# Side-chain preferences of a minibinder against transcription factor E

The site on transcription factor E from Methanocaldococcus jannaschii posed a problem of mixed chemistry: nonpolar side chains lay among acidic ones, so a binder had to cover greasy surface while accommodating nearby charges. The binding effects and structures described here were all computed, and none was measured.

Target sequence: MLNDPLVQEVLFNIFEGDEKGFEVIDVLLEKGETTEEEIAKELGVKLNVVRKLLYKLYDARLVDYKRWKDEDTNWYSYTWLPTLEKLPYVVKKKINELIKDLEKKLEFEKNNMFFFCPNCNVRFTFEEAMDYGFSCPGCGNMLQEFDNSELIKDLEEQIKFLKEELKNNPFLK

Starting 79-residue minibinder: NKILEDLAILRKRQYRMFQIQKKYGLSTHANLPLFFLFVRLERAIENGDDKKAEELIEKISKYFDFTMSIYEFHERRQQ

Predicted structure:
Amino acid sequence: MLNDPLVQEVLFNIFEGDEKGFEVIDVLLEKGETTEEEIAKELGVKLNVVRKLLYKLYDARLVDYKRWKDEDTNWYSYTWLPTLEKLPYVVKKKINELIKDLEKKLEFEKNNMFFFCPNCNVRFTFEEAMDYGFSCPGCGNMLQEFDNSELIKDLEEQIKFLKEELKNNPFLK
Amino acid sequence: NKILEDLAILRKRQYRMFQIQKKYGLSTHANLPLFFLFVRLERAIENGDDKKAEELIEKISKYFDFTMSIYEFHERRQQ
């Protein structure tokens, strides 16, 4: 389940590229219910790092927490537990979001004309290029028309791939 | 293994890209093609298809080079 490349890539994006997120999941799966302090101790990392990763997992509905208030200190204490039975739903939801974002980008590419600066390797819409007088704001060189047909084809292939994964990937059933 | 070393480098570049996007409040739409490319790379590695893996590593690396040049341009305009 966690070894599937699609699942791993979804999790990697939830962690915003921080691979320590996988280590946090491993500790939670090993210990079941535990504290952020215990996770930080186990991994040898700062408490703040663990908190940020736990909040990302919580926002993604892959962990839950229990809290209680210490009457003497008036501080809250937390224990965390994994809810990875929701992982197929979380991955499916994320894939659908990616499809929507790709479809939005595809529509943007189809409905616009583009210009680019070959010196700076940056692209502008027609409207942006017109605002700059067709001169690159970074270097002053004249902007050239950009053919985005290959990008459109790539976006269409990416959308098709993800839709086929939703239909056919056994983990998502 | 050279392919696995290259993958580790690309994952660090991906993390750096996330950090830059967050620092400057940039859109994460640039990450969408990377999602697809990394899934394909990981599957090529699982299947032992070294030629495909090397092609995807280069494609991802070029995508990062392109994306980072765009972010550098936006930084200049904000100053």

The binder's first helix lay along target Glu9 to Asp18. Its second crossed a largely nonpolar patch that included target Leu6, Leu98 and Phe161, and its third reached a target strand at Asn121 and Val122. All mutations were made in the binder, and each variant was compared with the baseline, the best design up to that point.

Round 1. Phenylalanine 18 to methionine, with arginine 77 to methionine, was predicted to weaken binding. Phe18 had covered target Asn13, Glu16 and Gly17, whereas Met18 reached only Glu16. Met77 gained target Pro137, but this may not have offset the loss of the broad ring.

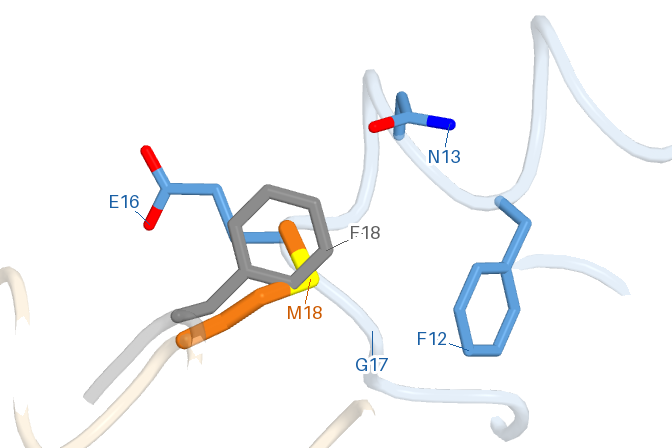
Phenylalanine 18 to methionine near target Asn13, Glu16 and Gly17, with the old side chain gray, the new one orange and target residues blue. Each close-up shows one of several predicted models, with close polar atoms joined by dashes; some don't hold up in repeat predictions, and the text doesn't count them.

Round 2. When arginine 43 to isoleucine and isoleucine 70 to tryptophan were introduced, modelled binding held about steady. Ile43 traded a salt bridge with target Glu165 for packing against target Phe161, possibly an even exchange. Position 70 stayed peripheral despite its larger side chain.

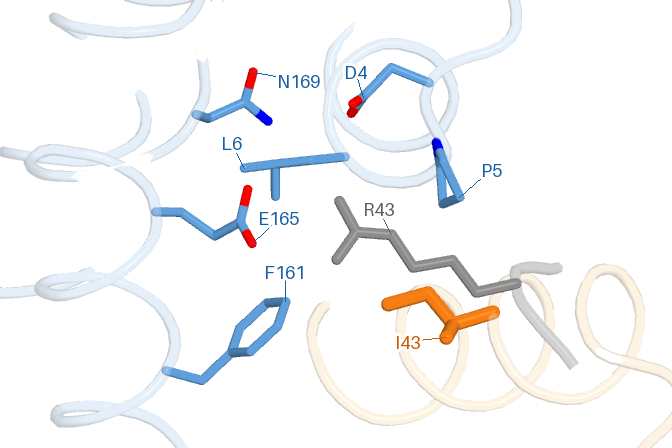
Arginine 43 to isoleucine near target Pro5, Phe161 and Glu165.

Round 3. Arginine 11 to histidine, lysine 22 to tyrosine and arginine 43 to isoleucine appeared to compromise predicted binding severely. The complex could not be modelled reliably. Since Ile43 had been tolerated in round 2, suspicion fell on the first helix, especially the removal of Arg11, which had paired with target Glu9.

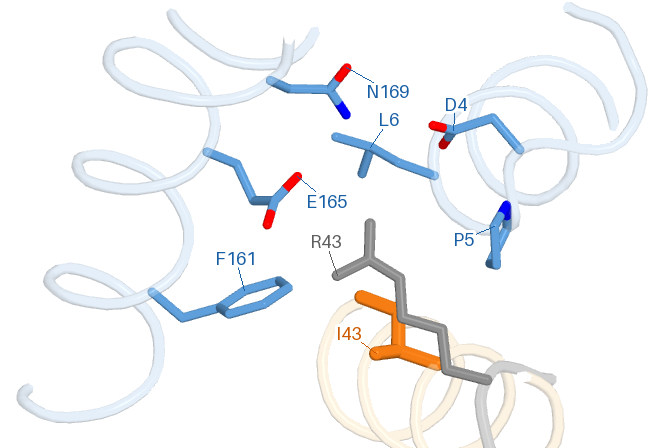
Arginine 43 to isoleucine beside target Asp4, Pro5 and Glu165.

Round 4. Arginine 11 to isoleucine, with proline 33 to tyrosine, made predicted binding far weaker. No dependable binding geometry emerged. Isoleucine could not replace the salt bridge to target Glu9, although a bulky ring at position 33, where proline had only grazed target Gln158, may also have contributed.

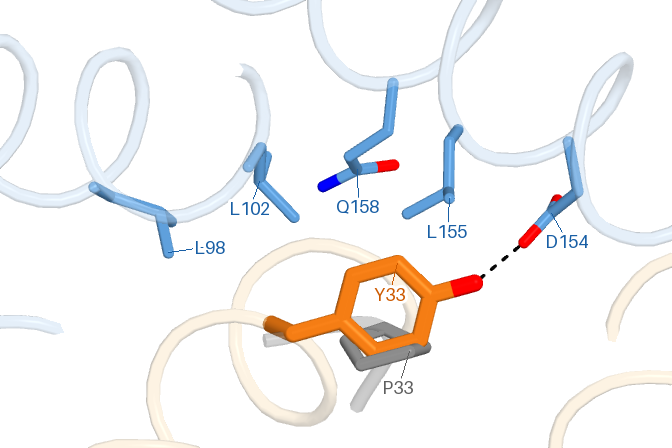
Proline 33 to tyrosine near target Leu102, Leu155 and Gln158.

Round 5. With valine 39 to methionine and isoleucine 70 to leucine, computed binding declined sharply. The binder's placement became uncertain. Val39 had sat among target Pro5, Leu6, Glu9 and Phe161, while Ile70 was peripheral, so crowding by the longer methionine was a plausible cause.

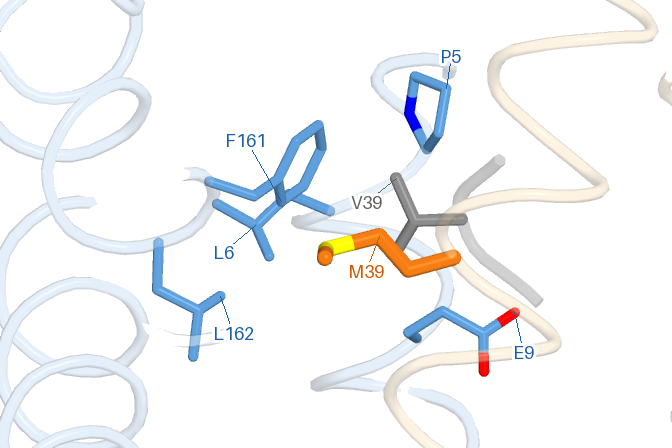
Valine 39 to methionine amid target Pro5, Leu6, Glu9 and Phe161.

Round 6. Phenylalanine 18 to methionine and leucine 32 to glutamate together appeared neutral in the predictions. Met18 again touched only target Glu16. Glu32 kept target Leu98, lost Leu102 and approached the like charge of Asp101, but a new salt bridge to target Lys105 may have compensated.

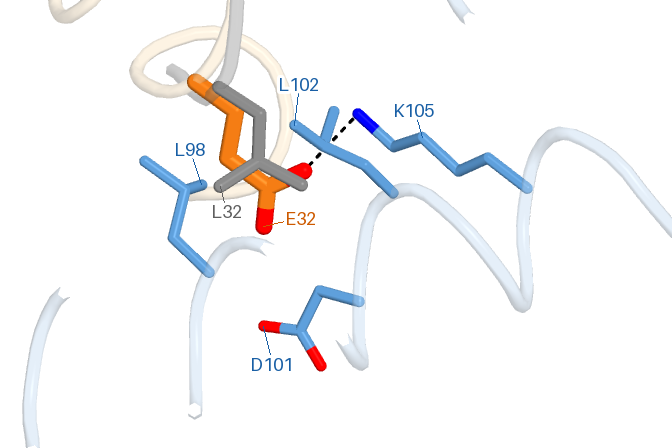
Leucine 32 to glutamate near target Leu98, Asp101, Leu102 and Lys105.

Round 7. Glutamine 14 to arginine, with phenylalanine 18 to methionine, left the binder slightly less potent in the model. Arg14 replaced a hydrogen bond to target Glu9 with a salt bridge, while binder Arg11 lost its own, suggesting competition for one carboxylate. Met18 lacked the ring's contact with target Asn13.

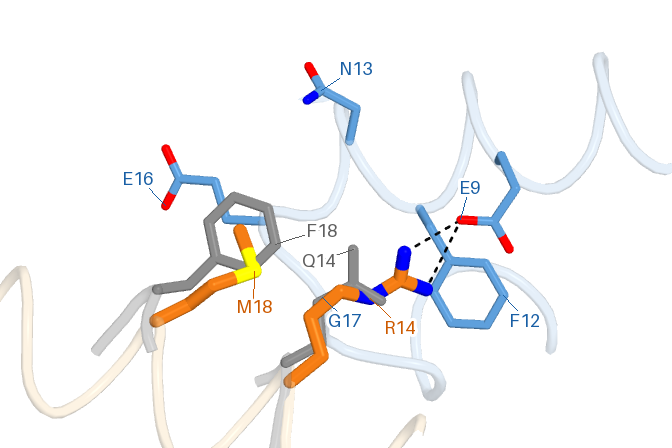
Glutamine 14 to arginine and phenylalanine 18 to methionine near target Glu9, Phe12 and Glu16.

Round 8. When tyrosine 15 to arginine, phenylalanine 18 to arginine and glutamate 42 to leucine were introduced, expected binding declined slightly. The arginines formed hydrogen bonds to the target's Gly17 backbone and Asn13, perhaps an incomplete substitute for aromatic packing along its Glu16 to Asp18 loop. Leu42 retained contact with target Pro5.

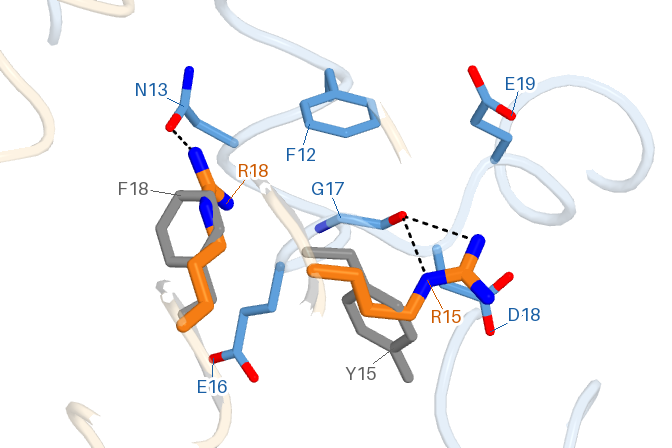
Tyrosine 15 to arginine and phenylalanine 18 to arginine near target Asn13, Gly17 and Asp18.

Round 9. Tyrosine 15 to lysine, with phenylalanine 18 to methionine, appeared to compromise computed binding. Both rings that had rested on the target loop around Gly17 were removed, but without a trustworthy model of the complex, the cause remained uncertain.

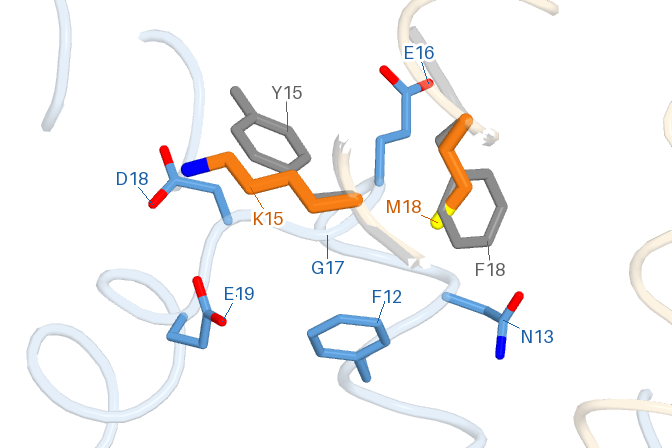
Tyrosine 15 to lysine and phenylalanine 18 to methionine near target Glu16, Gly17 and Asp18.

Round 10. Arginine 11 to methionine and phenylalanine 35 to glutamate were predicted to render the binder far less potent. No reliable arrangement was found. The pair removed a positive partner of target Glu9 and put an acid where a ring had touched that same residue, so electrostatics may have turned unfavorable.

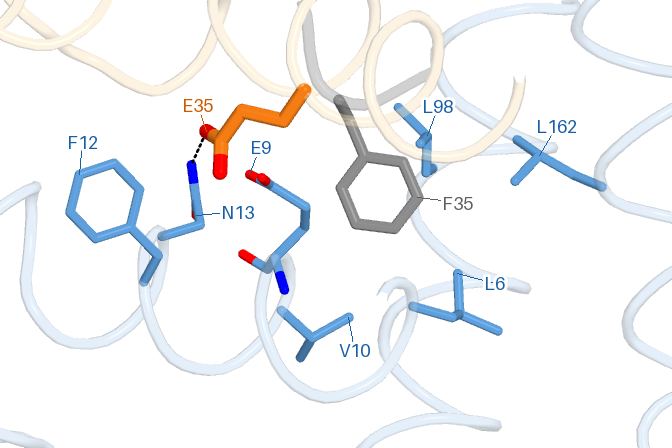
Phenylalanine 35 to glutamate amid target Leu6, Glu9, Val10 and Leu98.

Round 11. With phenylalanine 35 to lysine and phenylalanine 66 to leucine, modelled binding improved. Lys35 gave up the nonpolar patch and made a backbone hydrogen bond with target Gln158. Binder Phe36 moved from target Gln158 and Phe161 onto Leu6, Glu9 and Val10, apparently standing in for the lost ring. Leu66 only brushed target Asn121, and the contacts did not clearly explain the gain. This variant became the baseline.

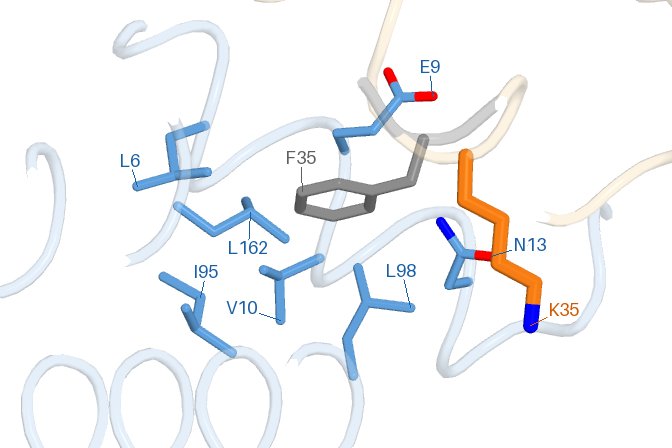
Phenylalanine 35 to lysine near target Leu6, Glu9, Val10 and Leu98.

Round 12. Histidine 29 to aspartate, phenylalanine 36 to tyrosine and leucine 66 to glutamate appeared to impair predicted binding greatly. The binder could not be placed with confidence. Positions 29 and 66 had made little contact, whereas Phe36 now covered target Leu6, Val10 and Leu98, where burying a hydroxyl may have been costly.

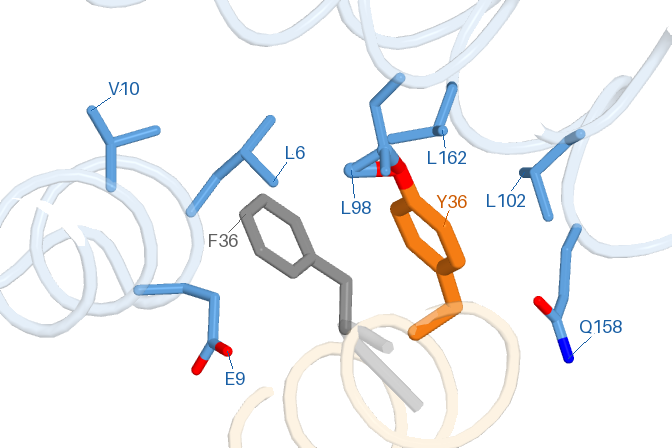
Phenylalanine 36 to tyrosine near target Leu6, Val10 and Leu98.

Round 13. Lysine 35 to phenylalanine, arginine 43 to tyrosine and glutamate 46 to glutamine were predicted to strengthen binding. Phe35 reclaimed the nonpolar patch, and binder Phe36 returned to target Gln158 and Phe161. Tyr43 exchanged salt bridges with target Asp4 and Glu165 for packing against Pro5 and Phe161 and a hydrogen bond to Glu165. Gln46 hydrogen-bonded to the backbone of target Asn3. All three were carried forward, their separate contributions unresolved.

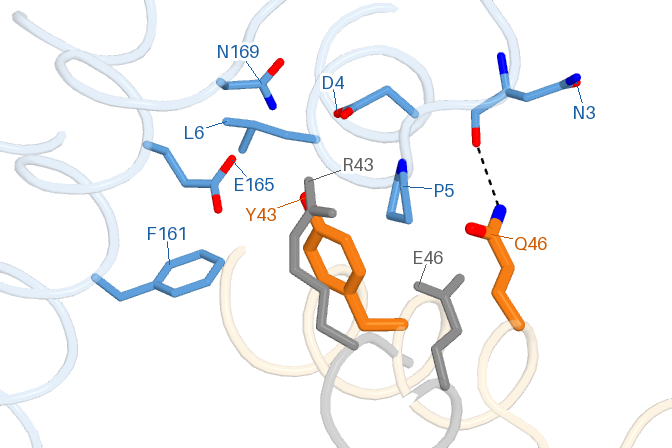
Arginine 43 to tyrosine and glutamate 46 to glutamine near target Asn3, Pro5, Phe161 and Glu165.

Round 14. When tyrosine 15 to lysine and phenylalanine 35 to histidine were introduced, computed binding declined. Lys15 left target Gly17 and Asp18 for a salt bridge with Glu19. His35 hydrogen-bonded to target Glu9 and Asn13 but lost Leu6, Val10 and Leu98, suggesting that the new polar bonds did not repay the lost packing.

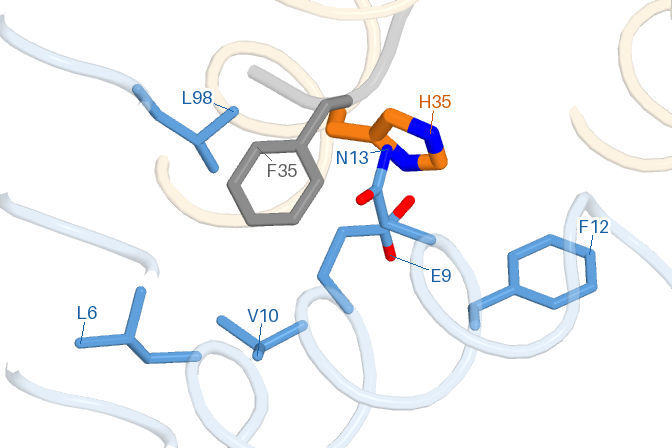
Phenylalanine 35 to histidine near target Glu9, Val10 and Asn13.

Round 15. Tyrosine 15 to arginine, with phenylalanine 18 to methionine, appeared neutral for modelled binding. Arg15 preserved the contacts with target Gly17 and Asp18 and added a salt bridge to the latter. This may have balanced Met18's loss of target Gly17 and reduced contact along the binder's third helix.

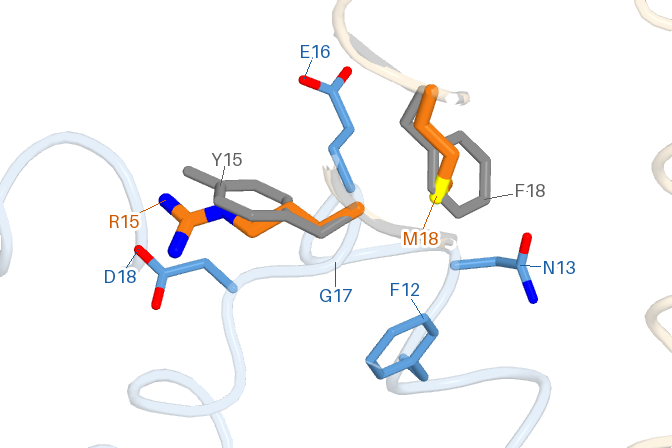
Tyrosine 15 to arginine and phenylalanine 18 to methionine near target Glu16, Gly17 and Asp18.

Round 16. Histidine 29 to aspartate and glutamate 42 to leucine made the binder more potent in the predictions. Position 29 remained at the fringe, near target Lys105. Leu42 rested on target Pro5 as glutamate had, but a nonpolar side chain plausibly suited that ring and its acidic surroundings better. Neither mutation was tested alone, and both entered the baseline.

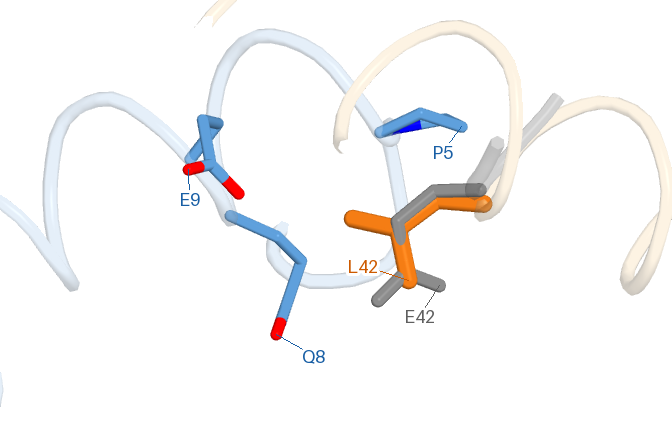
Glutamate 42 to leucine near target Pro5, Gln8 and Glu9.

Round 17. With tyrosine 15 to lysine, phenylalanine 18 to methionine and leucine 66 to glutamate, expected binding held about steady. Lys15 lost target Asp18, Met18 exchanged target Gly17 for Asn13, and Glu66 stayed marginal. The first two mutations had fared worse in round 9, so their cost seemed to depend on the surrounding sequence. The baseline was unchanged.

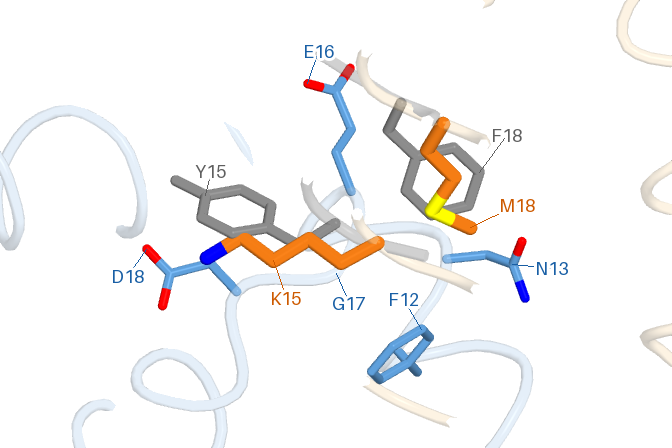
Tyrosine 15 to lysine and phenylalanine 18 to methionine near target Phe12, Asn13 and Gly17.

Round 18. Glutamine 14 to histidine, with arginine 77 to methionine, appeared to boost computed binding. His14 kept the contact with target Phe12. Met77 gave up a hydrogen bond to target Tyr132 but extended its packing from Pro137 to Gly138, an uncharged surface that may suit methionine. Unlike in round 1, binder Phe18 was intact. Both mutations were retained.

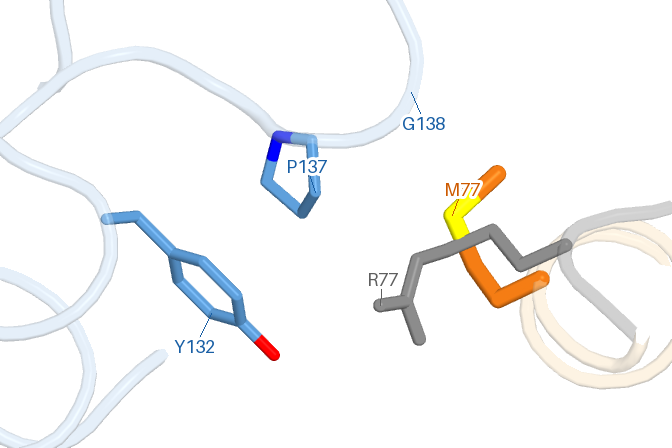
Arginine 77 to methionine near target Tyr132, Pro137 and Gly138.

Round 19. Leucine 32 to methionine and phenylalanine 36 to tyrosine were predicted to make the binder slightly more potent, and both were kept. Met32 retained target Leu98, Asp101 and Leu102, and Tyr36 retained target Gln158 and Phe161, leaving the small gain without an obvious local cause. In contrast to round 12, binder Phe35 filled the nonpolar patch, probably sparing the hydroxyl from burial.

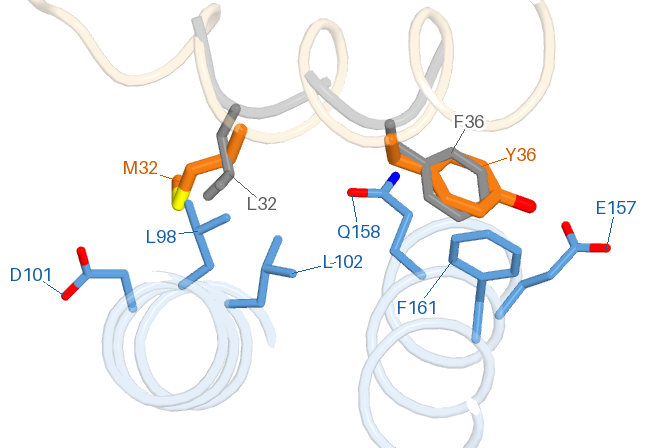
Leucine 32 to methionine and phenylalanine 36 to tyrosine near target Leu98, Leu102, Gln158 and Phe161.

The round 19 variant was the best overall, with a confidently modelled interface and far better predicted binding than the start. It differed from the start by His14, Asp29, Met32, Tyr36, Leu42, Tyr43, Gln46, Leu66 and Met77.

Final sequence: NKILEDLAILRKRHYRMFQIQKKYGLSTDANMPLFYLFVRLLYAIQNGDDKKAEELIEKISKYFDLTMSIYEFHERMQQ

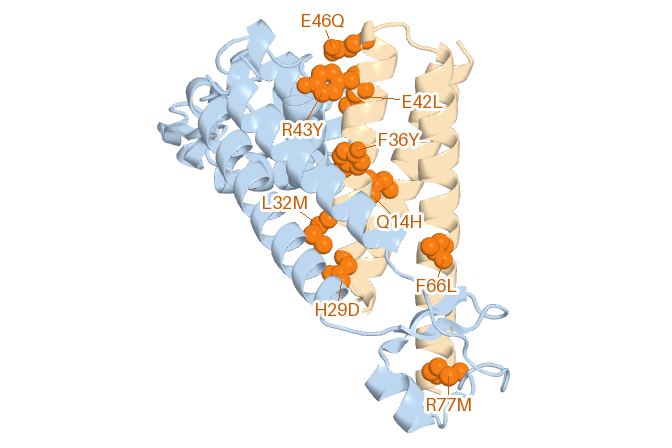
The final complex, with the target pale blue, the binder pale orange and side chains that differ from the start as orange spheres.

Taken together, the predictions favored a binder whose second helix placed a phenylalanine on target Leu6, Val10 and Leu98, normally from position 35, with a compact valine at 39. Around this center they favored methionine or leucine at 32, an aromatic ring at 36 and leucine at 42 against target Pro5. Tyr43 and Gln46 combined packing with hydrogen bonds at the edge.

On the first helix, the favored pattern was Arg11 paired with target Glu9, plus rings at 15 and 18 over the target loop, although those rings were sometimes replaceable. On the third, it was Phe73 and Met77 against target Pro137 and Gly138. The predictions disfavored variants that replaced Arg11, added a competing arginine at 14, lengthened Val39, put glutamate or histidine at 35, or added a hydroxyl to the ring occupying the nonpolar patch. Because mutations always came in combination, these preferences for individual positions remained inferences.